The target is a thiol reductase thioredoxin from Bacillaceae: MQEWTEEIVNENINKEGYRFLYFYTPLCGTCQLAKKMLEVSEKVLPDVNIGVANLNYMPNKASEFKIESVPCLLILKDGKLEEKVYAFHSVENIIGKLGSYESALR

The starting design is an 82-residue minibinder: MDAVEEFWEYLEYYIEEEDFEMALEVVKAMFLYAKYNGKRISPELERLKRELKEALRRGDFEGFKELVREFFERFYEEFEGQ

Predicted complex (target, then binder):
Amino acid sequence: MQEWTEEIVNENINKEGYRFLYFYTPLCGTCQLAKKMLEVSEKVLPDVNIGVANLNYMPNKASEFKIESVPCLLILKDGKLEEKVYAFHSVENIIGKLGSYESALR
Amino acid sequence: MDAVEEFWEYLEYYIEEEDFEMALEVVKAMFLYAKYNGKRISPELERLKRELKEALRRGDFEGFKELVREFFERFYEEFEGQ
Repeated sequence: MQEWTEEIVNENINKEGYRFLYFYTPLCGTCQLAKKMLEVSEKVLPDVNIGVANLNYMPNKASEFKIESVPCLLILKDGKLEEKVYAFHSVENIIGKLGSYESALR
Repeated sequence: MDAVEEFWEYLEYYIEEEDFEMALEVVKAMFLYAKYNGKRISPELERLKRELKEALRRGDFEGFKELVREFFERFYEEFEGQ
């Protein structure tokens, strides 16, 4: 997964198709496990590219998307927020959710 | 790098870190990877996954490490042979 600056985030959230954006903060104790699961999940799904962003560098995104806590994965379609994911229970659940969106793009 | 070889790197990393729960998550992801690539999963691979889960439940971490190596070798051989 690649770290995105606010500029890269802004470029990607308005693009056509599905976009995946994972928010964390450095002091977030559960964010490391969520990141590990997302990294493994991304390897299973070749057409899914997850951006990673430190919410402390772009706090306006919290209000824009109504992000209430981290870790948080945003799923956007054609510039619109489709889903916010706060629960990262298993790679199987993550892959199932992301894979359903990837298939819809075909 | 071959995506199957990348799964070995994840397994090796989590085994070294003694994060056996994440190592098992990687094994589960490999099954889904095979599915997304239209590959069949043999009964032997299904058996090895069950044995990995059981070894972890029992706290048999040395057995778990041996089973992970056996699982990957079999997965690699079968995946490349299809």

The site is mostly helical. The target's Leu33, Met37, Val40, Val44, Leu45, Val91 and Ile95 form a nonpolar surface, accompanied by charged residues such as Lys36, Lys43 and Glu92. The binder meets it with helix 1, helix 2 and the loop between them. All structures and outcomes here are computed predictions, and none is a measurement. Each round mutates the incumbent, the best design so far.

Round 1. If I introduce Y36R, does predicted binding go down?

Result: No, it goes up, and Y36R is carried forward. On binder helix 2, Tyr36 lies against the target's Val44, Leu45 and Ile95. Arginine keeps the Leu45 contact and forms a salt bridge with the target's Glu102. That pairing seems to outweigh both the lost packing and the like charge of the target's nearby Arg106.

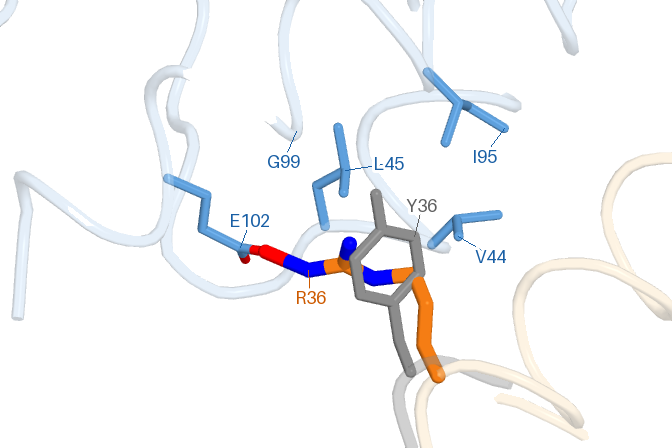
Y36R, with the old side chain gray, the new one orange, and target residues including Leu45 and Glu102 blue. In every panel, a dashed line is a polar contact in that particular model; the discussion ignores those that don't recur across predictions.

Round 2. Would the E25L variant bind more weakly than the incumbent, or more strongly?

Result: Far more weakly, the model predicts. Glu25, on binder helix 2, touches the target's Met37 and Val91 and hydrogen-bonds to the Val91 backbone. Leucine retains only the packing against Val91, since its side chain cannot form hydrogen bonds. The binder's Met22 and Val26 also lose contacts, suggesting that the bond helps seat the whole helix.

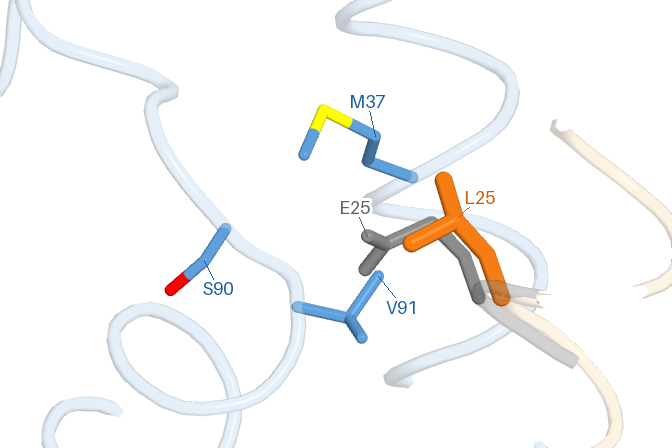
E25L beside the target's Met37, Ser90 and Val91.

Round 3. Is a variant combining E6Y, E25R, Y33P and R36Q predicted to bind more strongly?

Result: No, it appears far weaker, and the model cannot place it reliably. The mutations remove the acids that bond to the target's Lys43 and Val91, and the charge that pairs with its Glu102. Proline, replacing a tyrosine that touches the target's Val44, may also distort helix 2. No single mutation can be blamed.

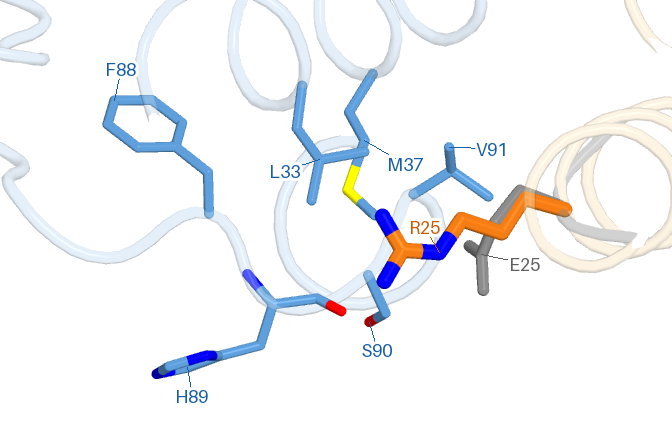
E25R near the target's Met37, Ser90 and Val91, with the variant laid onto the earlier design's pose.

Round 4. Is E25K predicted to be affinity-enhancing, affinity-reducing or affinity-neutral?

Result: Strongly affinity-reducing. Like leucine, lysine touches the target's Val91 but loses Met37 and the backbone hydrogen bond. The binder's Met22 also leaves Met37, although its Lys28 gains contact with the target's Glu92. Both substitutions suggest that this position needs a hydrogen-bond acceptor, which lysine's charged amine is not.

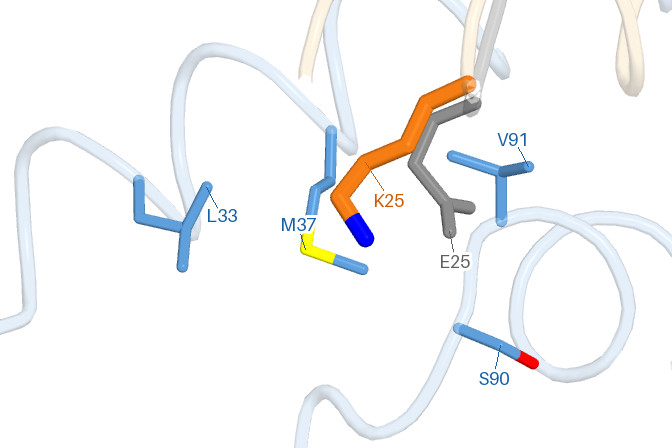
E25K with the target's Leu33, Met37, Ser90 and Val91.

Round 5. Does the L32Y variant show enhanced predicted affinity over the incumbent?

Result: No, diminished. Leu32, on binder helix 2, rests against the target's Glu92 and Ile95, whereas tyrosine reaches only Ile95. A large, flat ring probably fits this spot less well than a compact aliphatic side chain.

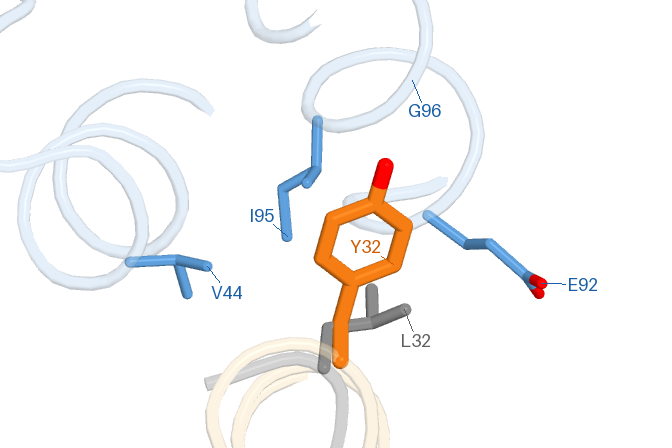
L32Y near the target's Glu92 and Ile95.

Round 6. In the model, does E6D favour or disfavour binding?

Result: It does neither, so Glu6 stays. On binder helix 1, aspartate preserves both the packing and the salt bridge that glutamate makes with the target's Lys43. The flexible lysine can presumably adjust to a shorter acid.

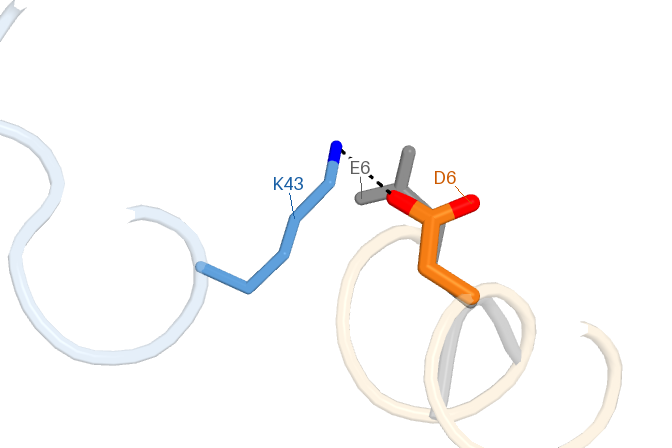
E6D beside the target's Lys43.

Round 7. If I introduce E6F, does predicted binding go down?

Result: Yes, it drops. Phenylalanine still touches the target's Lys43 but cannot form the salt bridge, and the binder's Tyr10 loses its own contact with that lysine. Taken with aspartate, this suggests that charge matters more than length at binder position 6.

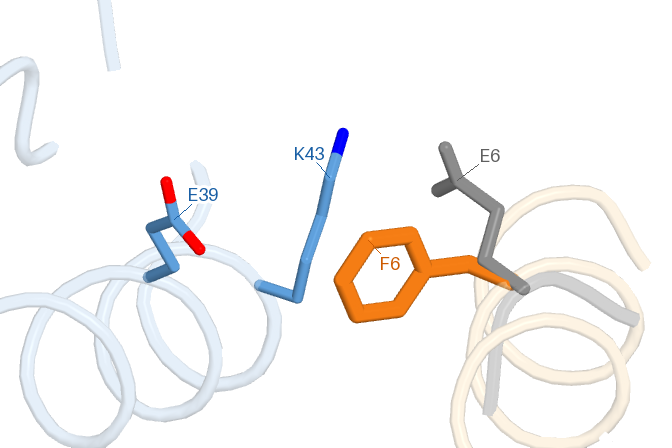
E6F with the target's Glu39 and Lys43.

Round 8. Would a variant with D19M, M22W, E25F and R36H bind more weakly than the incumbent, or more strongly?

Result: Far more weakly, by prediction, with no dependable bound arrangement. The binder gives up the groups that bond to the target's Lys36, Val91 backbone and Glu102. It also puts a bulky ring where its Met22 lies among the target's Leu33, Lys36 and Met37. These effects cannot be separated here.

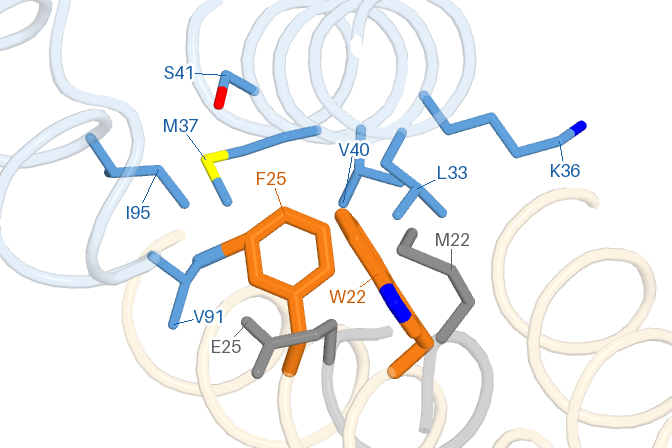
E25F and M22W among target residues including Leu33, Lys36, Met37 and Val91.

Round 9. Is the M22Q variant predicted to bind more strongly?

Result: No, it appears much weaker. Glutamine is about as long as methionine but has a polar tip, and it keeps only the target's Leu33. The binder's Asp19 loses its salt bridge to Lys36, its Glu25 leaves Met37, and its Val26 leaves Val40. New contacts from the binder's Tyr10 and Tyr13 do not compensate. Helix 2 probably needs a nonpolar anchor here.

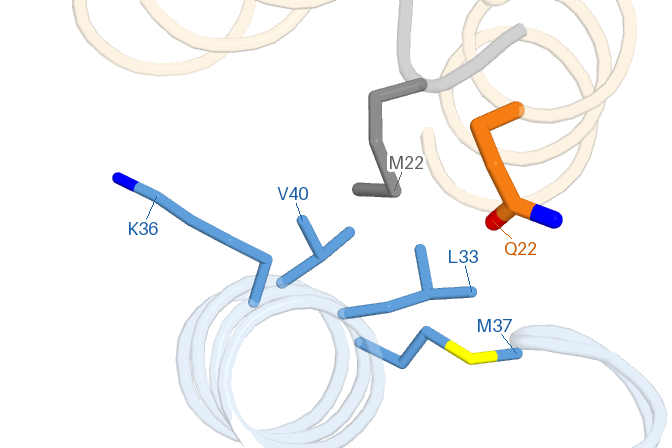
M22Q with the target's Leu33, Lys36, Met37 and Val40.

Round 10. Is E21F predicted to enhance affinity, reduce it or leave it unchanged?

Result: To enhance it, and E21F joins Y36R in the incumbent. Glu21, on binder helix 2, has no lasting contact with the target. Phenylalanine reaches the target's Leu33 and Met37, while the binder's Lys28 picks up Glu92. The likely benefit is that more nonpolar surface is covered without sacrificing an existing interaction.

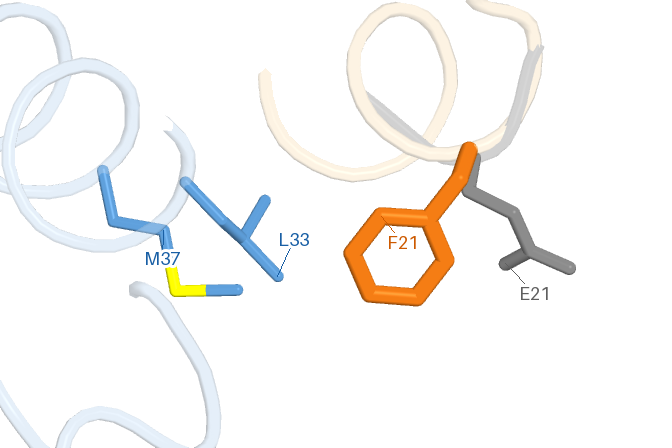
E21F beside the target's Leu33 and Met37.

Round 11. Does the E44R variant show enhanced predicted affinity over the incumbent?

Result: No, comparable, and it is not kept. Binder position 44 is on helix 3, where neither residue makes a persistent contact with the target. That probably explains why even a charge reversal goes unnoticed.

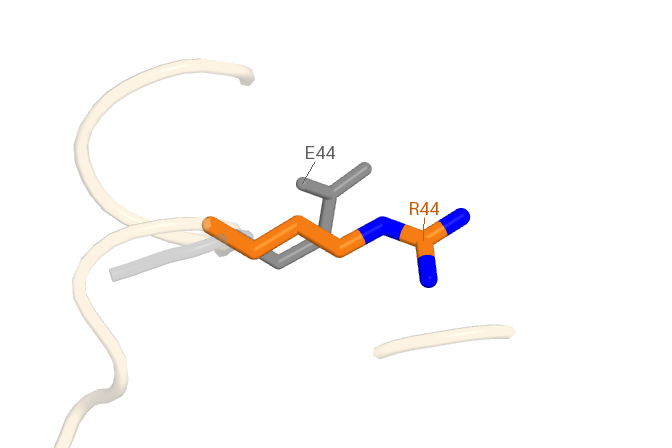
E44R, with no target residue close enough to be drawn.

Round 12. Is D19E expected to favour or disfavour binding?

Result: Neither, so Asp19 stays. From the binder's loop, either acid forms a salt bridge with the target's Lys36. As at position 6, a lysine partner seems to tolerate both lengths.

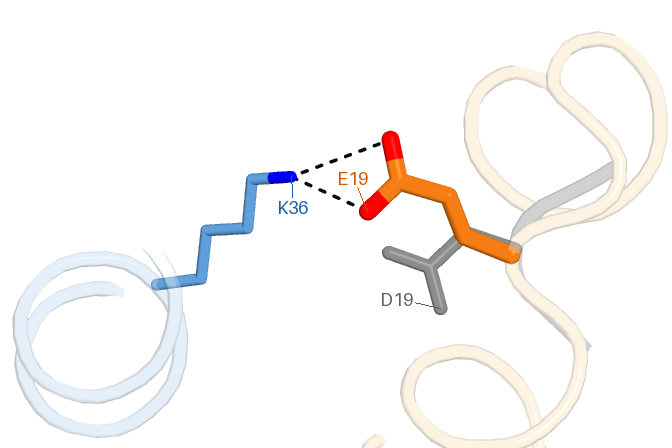
D19E beside the target's Lys36.

Round 13. If I introduce M22W, does predicted binding go down?

Result: Yes, it drops sharply. Tryptophan touches the same target residues as methionine: Leu33, Lys36 and Met37. However, the binder's Phe21 loses Leu33 and Met37, and its Glu25 loses Met37. The large ring seems to crowd out its neighbours. Together with glutamine, this suggests that position 22 needs to be both nonpolar and slim.

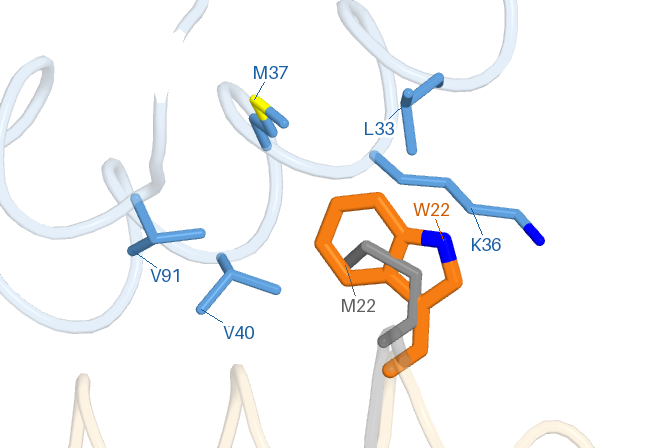
M22W among target residues including Leu33, Lys36 and Met37.

Round 14. Would the F7Q variant bind more weakly than the incumbent, or more strongly?

Result: Much more weakly, according to the model. Phe7, on binder helix 1, lies against the target's Lys43 and Val44, whereas glutamine only grazes Val44. The salt bridge from the binder's Glu6 to Lys43 disappears too. The ring may both cover nonpolar surface and steady the lysine for pairing.

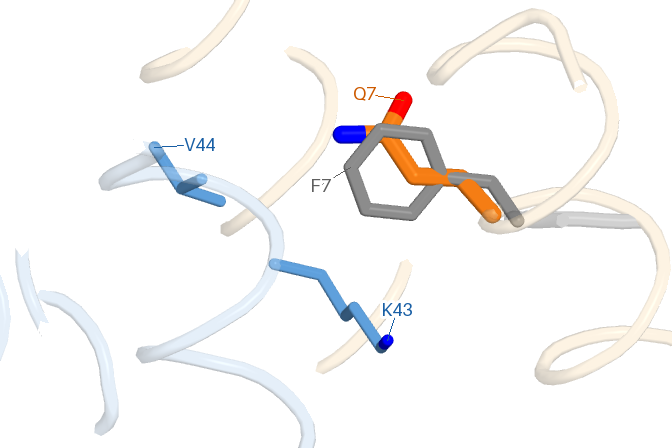
F7Q with the target's Lys43 and Val44.

Round 15. Is a variant combining E6Q, F21L, M22F and R36K predicted to bind more strongly?

Result: No, it appears weaker. The binder's Gln6 touches the target's Lys43 without a salt bridge, and its Leu21 falls out of contact. Its Lys36 keeps the bridge to Glu102 and the Leu45 contact, and adds Val44. Its Phe22 extends to the target's Val40 and Val91, but the binder's Val26 and Glu25 lose their packing there. Crowding is plausible, though no mutation is isolated.

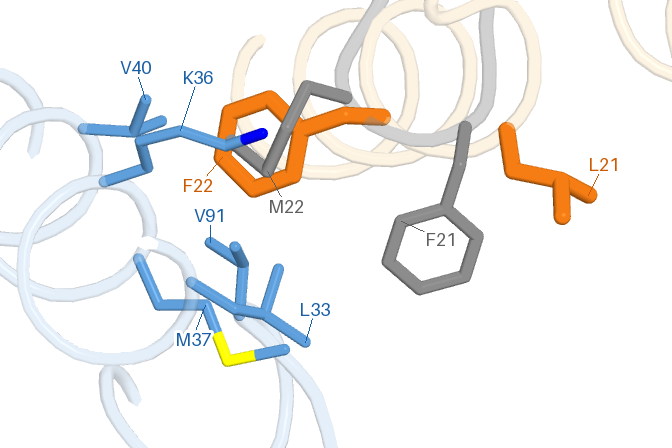
M22F and F21L near the target's Leu33, Met37, Val40 and Val91.

Round 16. Taken together, are A3V, Y10F, L32I and K53G predicted to be affinity-enhancing, affinity-reducing or affinity-neutral?

Result: Affinity-enhancing, and all four are carried forward. On binder helix 1, Val3 brushes the target's Lys43, which alanine does not reach. Phe10 keeps tyrosine's contacts with the target's Val40 and Lys43 and adds Glu39. The binder's Ile32 matches leucine in touching Glu92 and Ile95, while position 53, on helix 3, stays away from the target. Closer packing along helix 1 could explain the gain, but the credit belongs to the set.

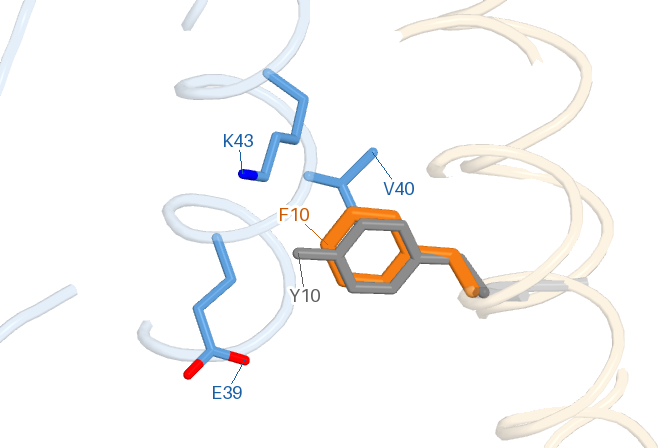
Y10F with the target's Glu39, Val40 and Lys43.

Round 17. Does the K28T variant show enhanced predicted affinity over the incumbent?

Result: No, comparable, so Lys28 stays. In this incumbent, the lysine on binder helix 2 only skims the target's Val91. Threonine sits more firmly against it, but the binder's Glu25 loses contact with Met37. The two small changes may cancel.

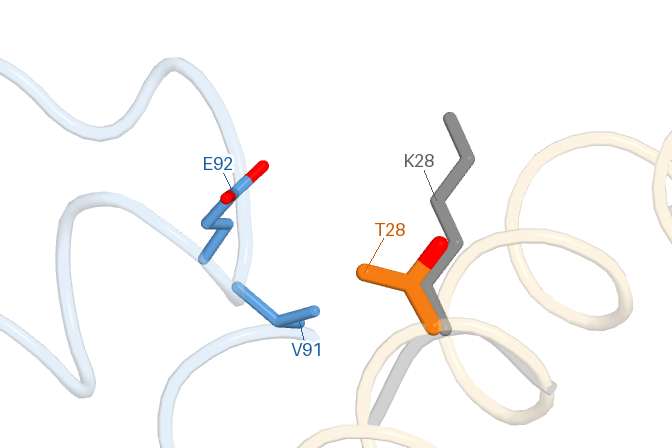
K28T near the target's Val91 and Glu92.

Round 18. Does the combination of V3A, E6K, V26W and Y33F favour or disfavour predicted binding?

Result: It strongly disfavours it. The binder's Ala3 and Lys6 both lose touch with the target's Lys43, and its Phe33 has only slight contact with Val44. Its Trp26 keeps valine's contact with Val40 and reaches Lys43, while its Phe7 loses Lys43 and Val44 and its Phe10 loses Glu39. Charge repulsion and tryptophan's bulk may both push helix 1 away, but their shares are unknown.

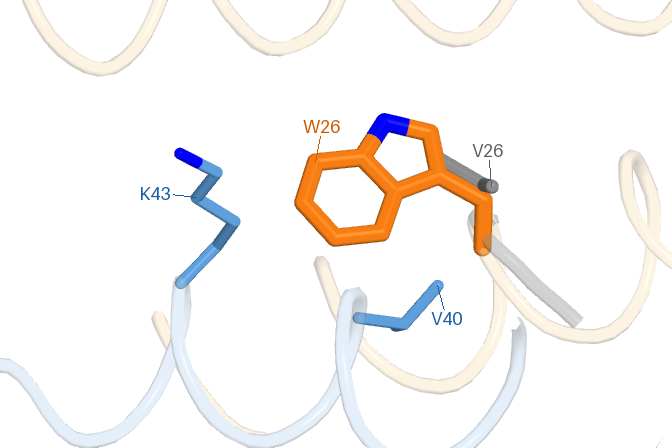
V26W with the target's Val40 and Lys43.

Round 19. If I introduce Y33I, does predicted binding go down?

Result: Yes, it drops. On binder helix 2, isoleucine touches the target's Val44 just as tyrosine does, while the binder's Glu25 trades contact with Met37 for Ser90. These contacts do not clearly explain the loss.

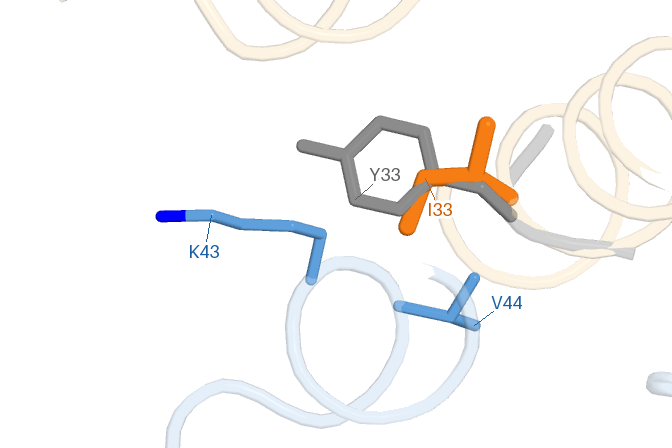
Y33I beside the target's Lys43 and Val44.

The best design comes from round 16 and carries A3V, Y10F, E21F, L32I, Y36R and K53G. It has a confidently modelled interface and is predicted to bind far better than the start: MDVVEEFWEFLEYYIEEEDFFMALEVVKAMFIYAKRNGKRISPELERLKRELGEALRRGDFEGFKELVREFFERFYEEFEGQ

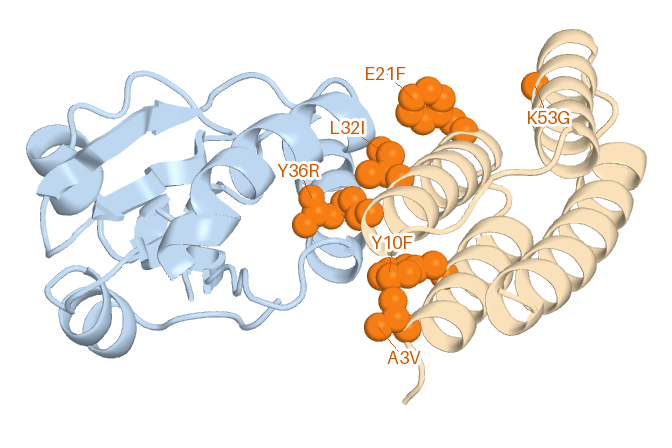
The whole final complex, with the target pale blue, the binder pale orange, and side chains that differ from the start as orange spheres.

Against this target, the predictions favour closely fitted nonpolar side chains. On binder helix 2, Phe21 and the slim Met22 cover the target's Leu33 and Met37, Val26 meets Val40, and Tyr33 meets Val44. Leucine or isoleucine at binder position 32 suits Ile95. On helix 1, the rings of Phe7 and Phe10 lie along the target's Val40, Lys43 and Val44, with Tyr14 against its Lys36.

The predictions also favour specific polar partners around that packing. The binder's Glu25 hydrogen-bonds to the target's Val91 backbone, and its Arg36 pairs with Glu102. Either acid serves at binder positions 6 and 19, facing the target's Lys43 and Lys36.

The changes they disfavour are leucine or lysine at binder position 25, glutamine at 7 or 22, tryptophan at 22, tyrosine at 32, isoleucine at 33, and loss of the acid at 6. Added bulk looks most promising where it reaches nonpolar target surface without displacing a neighbour or removing a polar bond.